A Nanobody Against a Streptomyces RelE/ParE Family Toxin

A tryptophan on a strand near the amino terminus is the most distinctive residue of this binding site. Beside it, helices display a hydrophobic patch bordered by acidic side chains. The target is a RelE/ParE family toxin of a type II toxin-antitoxin system from an unclassified Streptomyces, and the binder is a nanobody of 117 residues.

Target sequence: MSWTVTWEPSAVNATVRFLEESPDTLDEVFAASDMLAEDPKPAGSTPWGTSHRRLRVGRWRLLYRIDDANRTLHIEHVGFTA

Starting nanobody: QWQLVESGGGLVQAGGSLRLSCTASGFTGVLYLMGWYRQTAGNEREWVAFIIYNGTITYADSVKGRFTISRDNAKNTVYLQMNSLKPEDTAVYYCAAKAKGASSLSWGQGTPVTVSS

Predicted complex (target, then binder):
């Protein structure tokens, strides 16, 4: 059963900035969002605190919170290593 | 060669409503993201609202609760319903899209919106 994936405002703002600078590599972020909806703890992810995980996809880094009660993942940060 | 075509702008009094639309005319494939920016004279474009291919929606704080974005995937069209308009919403509104595999963001030509007090 799929999870809902939502994006926090700061993660959206970062994505919009990268849309203007590096739009070709953003495909990986959207593909990762789809993957997380089917598997919230994929092999490339690591725990961060009690409720968060980090996921690396190519040069992208995503920080997200697993909200079991609502079956929702909240993407809180999107970063790019140039 | 496909393009984004906007419509729906115009002049409206404060408190009024407008509905903008934008169609990816001639497009085939996947649009990962569609949304709206706006720009006032002498300022940078600012994002307004986005809808991602998976249905996730986000709004700028300044429009949250007043604007609603929606998408018709069958028509490759995105809509922006703008309610409770304020003079500070006066801007040229630009449709934007990120197609899968594209090396750049695609832009419409803009549709002007004027909100008078």
């Amino acid at each position: 059963m799929s999870w809902t994936v939502t994006w926090e405002p700061s993660a959206v703002n970062a994505t919009v900035r990268f849309l203007e600078e590096s739009p070709d590599t953003l495909d990986e972020v959207f593909a990762a969002s789809d993957m997380l909806a089917e598997d919230p703890k994929p092999a490339g992810s690591t725990p961060w605190g009690t409720s968060h995980r980090r996921l690396r996809v190519g040069r992208w880094r995503l920080l997200y919170r697993i909200d079991d009660a609502n079956r929702t993942l909240h993407i809180e940060h999107v970063g790019f290593t140039a | 060669q496909w393009q984004l075509v906007e419509s729906g702008g115009g002049l409206v009094q404060a408190g009024g409503s407008l509905r903008l639309s934008c169609t990816a005319s001639g497009f085939t494939g996947v649009l990962y993201l569609m949304g709206w920016y706006r720009q006032t004279a002498g300022n940078e474009r600012e994002w307004v609202a986005f809808i991602i291919y998976n249905g996730t929606i986000t709004y700028a704080d300044s429009v949250k609760g007043r604007f609603t974005i929606s998408r018709d995937n069958a028509k490759n069209t995105v809509y922006l319903q703008m309610n409770s308009l304020k003079p500070e919403d006066t801007a040229v509104y630009y449709c934007a899209a990120k197609a899968k595999g594209a090396s750049s963001l695609s832009w419409g030509q803009g549709t002007p919106v004027t909100v008078s007090s």

All structures and outcomes here come from computed models of the complex, and none is measured. Numbering is sequential along each chain and follows no antibody scheme.

At the start, the nanobody's CDR2 loop lies against target Trp7, CDR1 covers target Phe30, and CDR3 reaches target Asp27, while framework residues rest on the helix carrying target Val16. Each mutant is compared with the parent, meaning the best design so far.

Ala102Arg, in CDR3, is a probable improvement on this target. The alanine only grazes target Pro23 and Asp24, and the arginine only grazes target Thr25 and Asp27, so direct contacts do not explain the gain. A positive charge may simply suit this acidic neighborhood. The mutant becomes the parent.

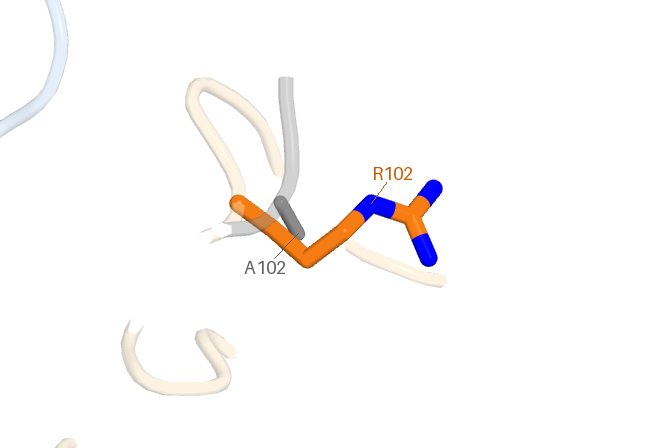
Ala102Arg is shown with the old side chain in gray and the new in orange, and no target residue, blue in other close-ups, is near enough to draw. Here and below, any dashes link polar atoms that lie close in one sampled model; the description keeps to bonds found in a majority of the models.

For Thr56Ser, in CDR2, the predicted change in binding is a large increase. Both residues lie against target Trp7, but serine also forms a hydrogen bond to its backbone. Nearby, binder Thr58 gains packing and a backbone hydrogen bond at target Pro9. Serine is threonine without the methyl group, and removing that branch plausibly lets this stretch of CDR2 settle against the target's main chain. Ser56 is carried forward.

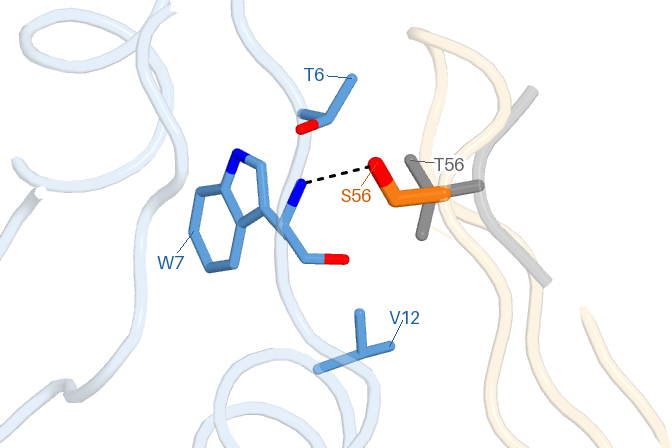
Thr56Ser is shown with target Thr6, Trp7 and Val12.

The expectation for Thr58Val, also in CDR2, is weaker binding. Valine has nearly the shape of threonine and still touches target Pro9 and Val12, but it has no hydroxyl to bond with the backbone of Pro9. Because the packing survives, the hydrogen bond is the likely source of the difference. The parent keeps Thr58.

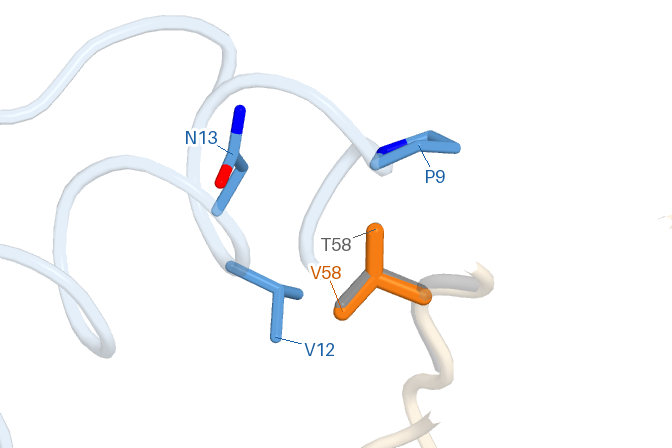
Thr58Val is shown with target Pro9, Val12 and Asn13.

Ile57Thr is probably a neutral substitution. Although it lies between binder Ser56 and Thr58, either side chain merely brushes target Pro9 and Val12. Neighbors in an extended chain tend to point in opposite directions, which may explain the tolerance. Ile57 stays.

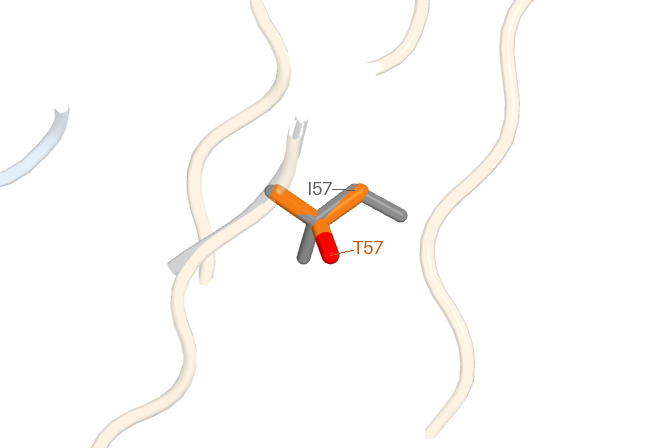
Ile57Thr is shown with no target residue close enough to draw.

For Arg102Lys, the computed binding is essentially unchanged. In the current parent this CDR3 arginine has no persistent contact, and lysine only skims target Asp27. The result fits the idea that charge matters more here than a particular shape, and Arg102 is retained.

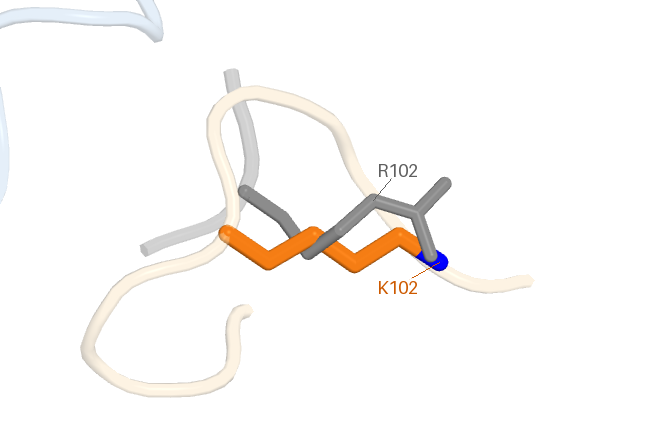
Arg102Lys is shown with no target residue within drawing range.

Lys100Arg, in the same loop, is expected to leave binding about as it is. Both side chains are positive, and both make only glancing contact with target Asp27, so the target sees little difference. The parent keeps Lys100.

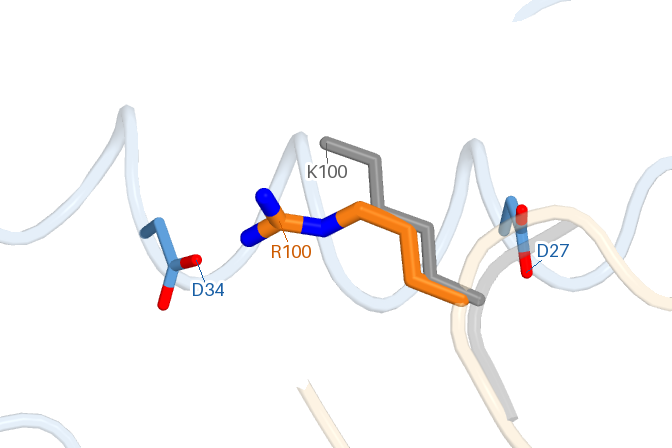
Lys100Arg is shown with target Asp27 and Asp34.

Ile52Phe, in CDR2, is a probable impairment, and a large one. Isoleucine fits among target Trp7, Val12 and Phe30, whereas phenylalanine touches the aromatic residues but loses Val12. Elsewhere, the hydrogen bonds from binder Thr58 to target Pro9 and from binder Tyr37 to target Glu20 disappear, as does the packing of binder Trp47 on target Asn13. Such scattered losses suggest that the ring is too bulky and shifts the whole nanobody. Ile52 stays.

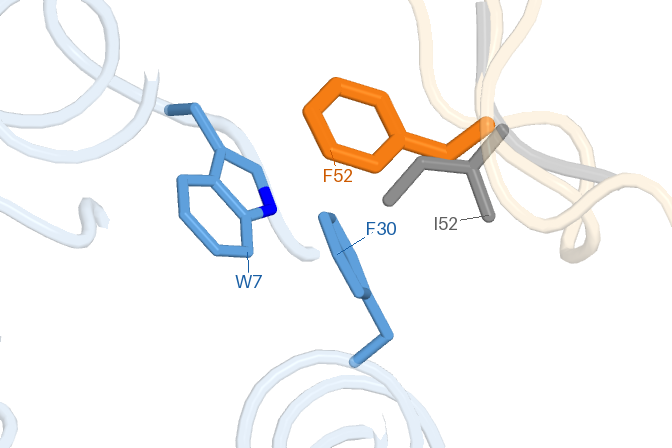
Ile52Phe is shown with target Trp7 and Phe30, the old binder laid onto the new pose.

For Tyr32Gly, in CDR1, the predicted change in binding is a large decrease. The tyrosine lies across target Asp27 and Phe30, while glycine scarcely reaches Phe30. Binder Ile52 also loses target Val12, and binder Tyr37 its bond to target Glu20. Binder Tyr53 gains contacts with target Phe30 and Asp34, but these evidently do not compensate. Removing the ring probably uncovers hydrophobic surface, and glycine may also loosen the loop. Tyr32 is retained.

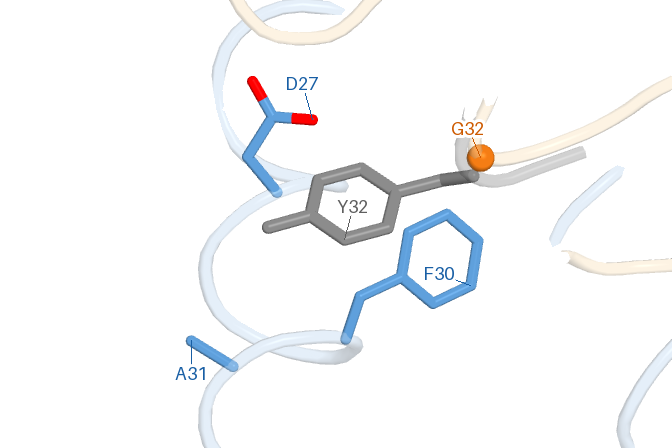
Tyr32Gly is shown with target Asp27, Phe30 and Ala31.

Lys98Pro, near the base of CDR3, is expected to weaken binding greatly. Lysine rests on target Leu19 and forms a salt bridge with target Asp27. Proline touches target Leu19 and Leu26 but cannot pair with the carboxylate. The missing salt bridge is a likely cause, perhaps compounded by the restraint that proline places on the backbone. The substitution is dropped.

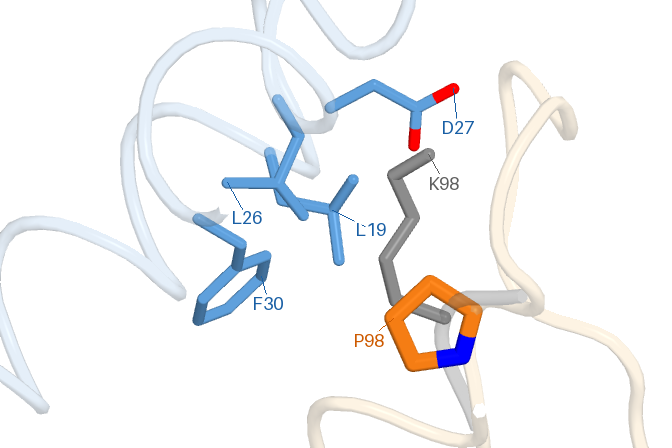
Lys98Pro is shown with target Leu19, Leu26, Asp27 and Phe30.

Ile52Ala is probably a severe impairment. Alanine makes no lasting contact where isoleucine meets target Trp7, Val12 and Phe30. Binder Asn54 also loses its hydrogen bond to the backbone of target Val5, and binder Thr58 its packing on target Pro9. Since a larger and a smaller side chain both fare badly, this hydrophobic recess appears to select for size and shape. The parent keeps Ile52.

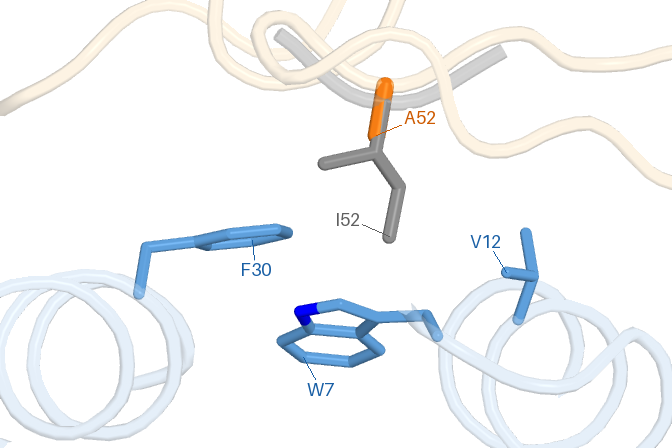
Ile52Ala is shown with target Trp7, Val12 and Phe30.

For Phe50Tyr, at the start of CDR2, the modelled binding decreases. Either ring sits on target Val16, and the losses occur elsewhere. Binder Leu33 leaves target Phe30, and binder Tyr37 and Thr58 lose their hydrogen bonds to target Glu20 and Pro9, respectively. The added hydroxyl may be hard to accommodate on this nonpolar surface without nudging the partners out of register. Phe50 stays.

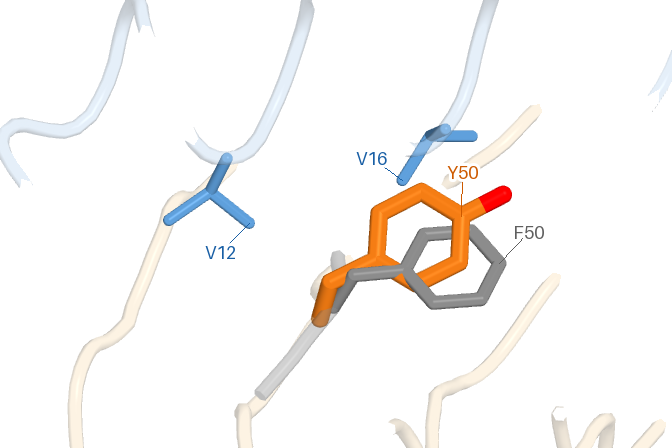
Phe50Tyr is shown with target Val12 and Val16.

The expectation for Ser56Trp is much weaker binding. Serine nestles against target Trp7 and bonds to its backbone, whereas the mutant cannot be placed on the target with confidence. Its contacts are therefore unknown, although an indole is plausibly far too large for so close an approach. Ser56 is retained.

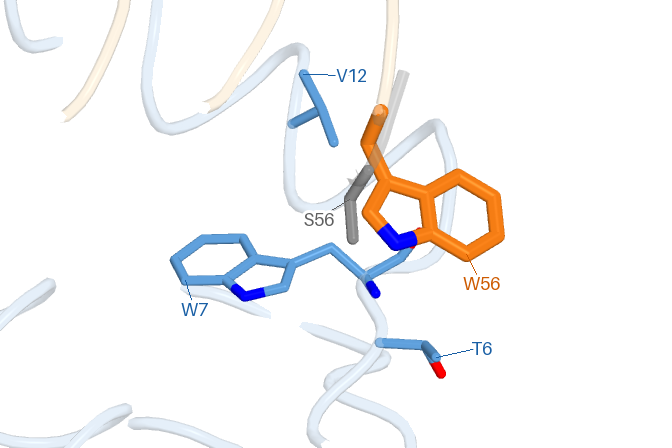
Ser56Trp is shown with target Thr6, Trp7 and Val12.

Ser56Arg is a probable impairment of large size. Again no reliable pose emerges, so no new contacts can be read. Arginine is flexible and can donate hydrogen bonds, but its length presumably prevents it from replacing a short hydroxyl at the backbone of target Trp7. The parent is unchanged.

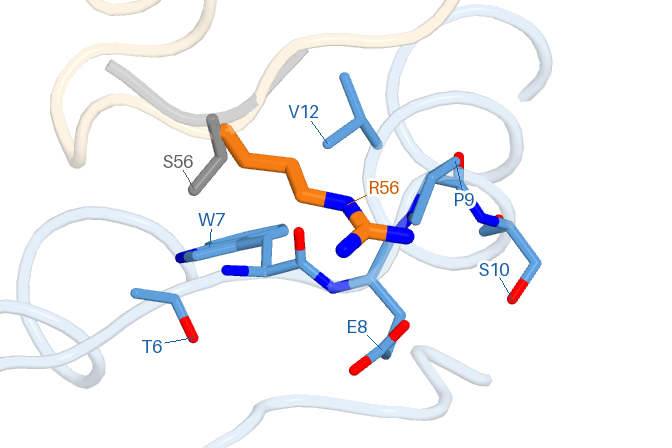
Ser56Arg is shown with target Thr6, Trp7, Glu8, Pro9, Ser10 and Val12, the mutant laid onto the parent's pose.

For Ser56Phe, the predicted binding falls sharply. The ring lies against target Thr6 and Trp7, but the hydrogen bond to the Trp7 backbone is gone. So are the bond from binder Asn54 to target Val5 and the bond and packing between binder Thr58 and target Pro9. Bulk here seems to pry CDR2 from the target's main chain, a reading consistent with serine outranking even threonine. Ser56 stays.

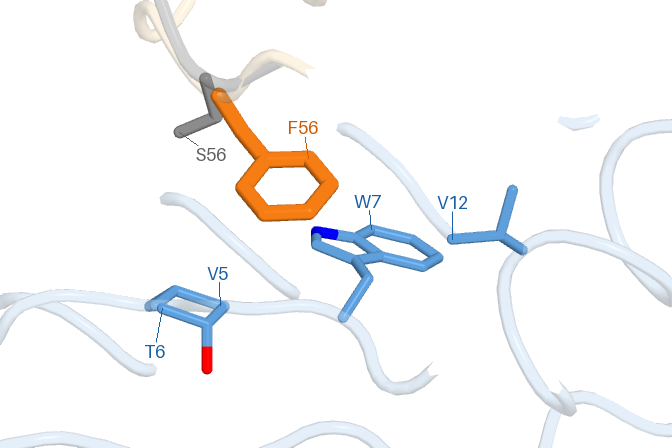
Ser56Phe is shown with target Val5, Thr6, Trp7 and Val12, the old binder laid onto the new pose.

Asn54Thr, in CDR2, is expected to strengthen binding. Asparagine bonds to the backbone of target Val5, which threonine hardly touches. However, the adjacent binder Tyr53 now packs against target Phe30 and Asp34 and forms a hydrogen bond to the Phe30 backbone. The benefit thus appears indirect, with the loop trading a bond to the strand for a better hold on the helix. This mutant becomes the parent.

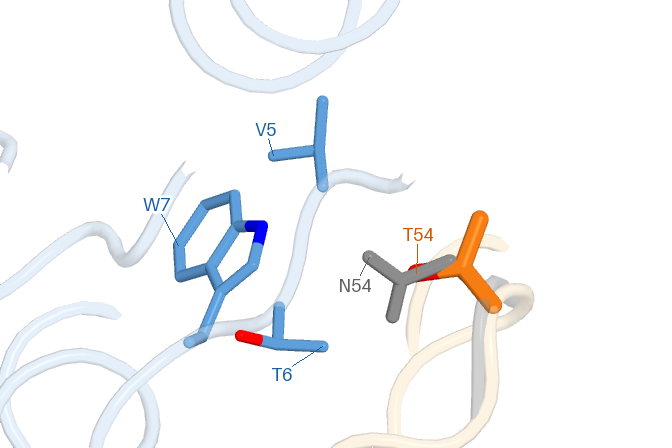
Asn54Thr is shown with target Val5, Thr6 and Trp7.

Lys98Phe is a probable impairment. The ring meets target Leu19, Leu26 and Phe30, but the salt bridge to target Asp27 is lost, along with the bond from binder Tyr53 to the backbone of target Phe30. As with proline, wider hydrophobic contact does not seem to repay the loss of the charge pair. Lys98 is retained.

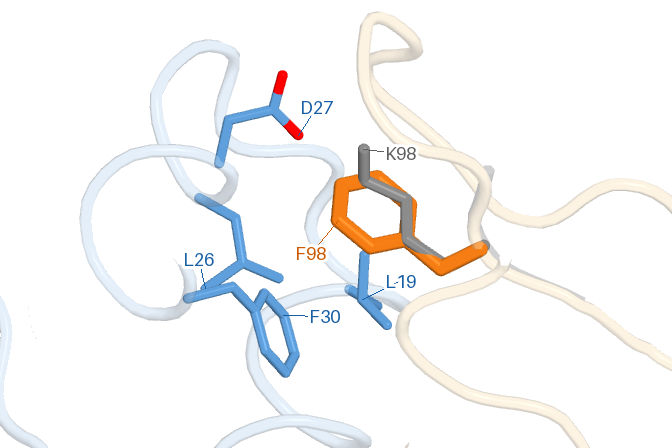
Lys98Phe is shown with target Leu19, Leu26, Asp27 and Phe30.

For Ser104Tyr, in CDR3, the computed binding shows no clear change. Serine just brushes target Pro23, and tyrosine finds no stable partner, so the added ring probably faces solvent. The parent keeps Ser104.

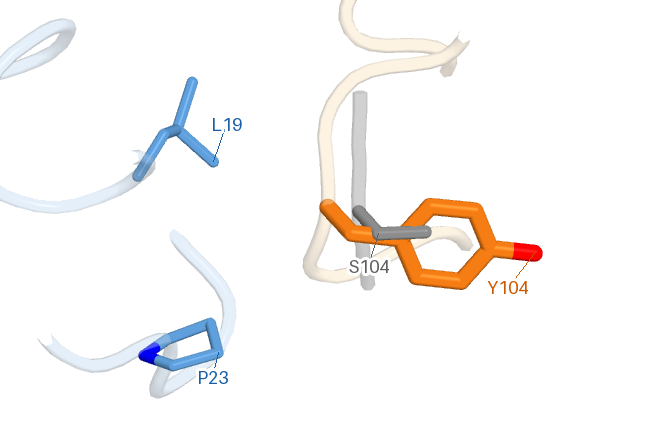
Ser104Tyr is shown with target Leu19 and Pro23.

The expectation for Leu105Ala, in CDR3, is stronger binding. Leucine touches target Leu19, yet the smaller alanine reaches both Leu19 and Pro23. Binder Phe50 gains contact with target Leu19, while binder Lys98 moves its packing from that leucine to target Pro23 and Leu26. Trimming the side chain may let the nanobody sit closer to the helices. The hydrogen bond from binder Tyr37 to target Glu20 is lost, which suggests that it is dispensable. Ala105 is carried forward.

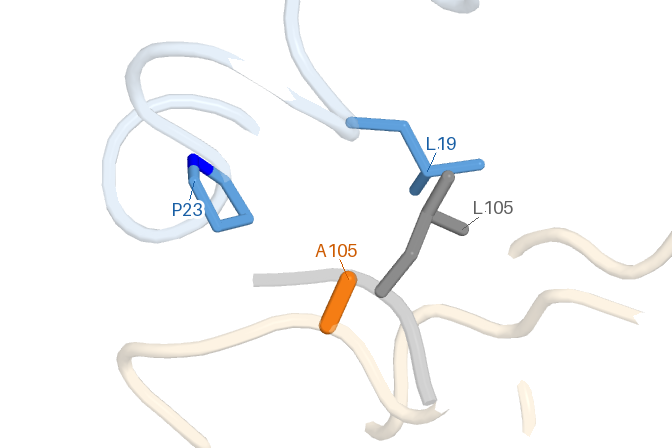
Leu105Ala is shown with target Leu19 and Pro23.

The best design overall is Asn54Thr/Thr56Ser/Ala102Arg/Leu105Ala. Its predicted binding is far better than that of the start, and its interface is modelled with confidence.

Final nanobody: QWQLVESGGGLVQAGGSLRLSCTASGFTGVLYLMGWYRQTAGNEREWVAFIIYTGSITYADSVKGRFTISRDNAKNTVYLQMNSLKPEDTAVYYCAAKAKGRSSASWGQGTPVTVSS

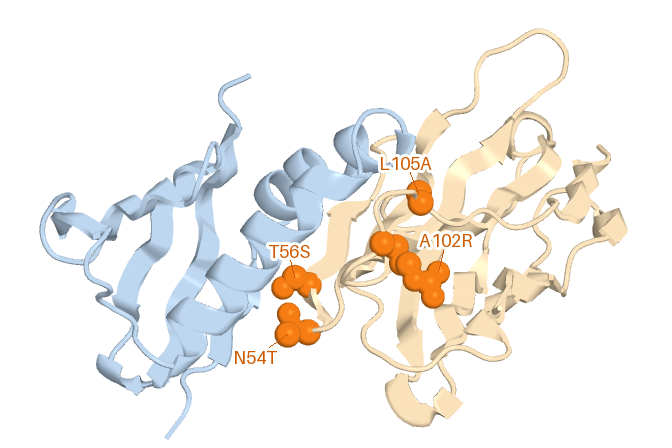
The whole final complex is shown with the target in pale blue, the binder in pale orange and the side chains that differ from the start as orange spheres.

The predictions favor a binder whose CDR2 fits closely around target Trp7. This calls for a small serine at binder position 56 and a hydroxyl at 58, bonded to the backbones of target Trp7 and Pro9. Isoleucine at 52 fills the space among target Trp7, Val12 and Phe30, and phenylalanine at 50 covers target Val16 and Leu19. Around target Phe30, the models favor binder Tyr32 together with Thr54, which appears to help binder Tyr53 engage. In CDR3 they favor lysine at 98 paired with target Asp27, a small side chain at 105 and probably a positive charge at 102.

Binder positions 57, 100 and 104 are indifferent to the substitutions tried. The changes predicted to cost binding are bulk at 56, a much larger or smaller residue at 52, removal of the ring at 32, a hydroxyl added at 50 or removed at 58, and exchange of the salt bridge at 98 for hydrophobic packing.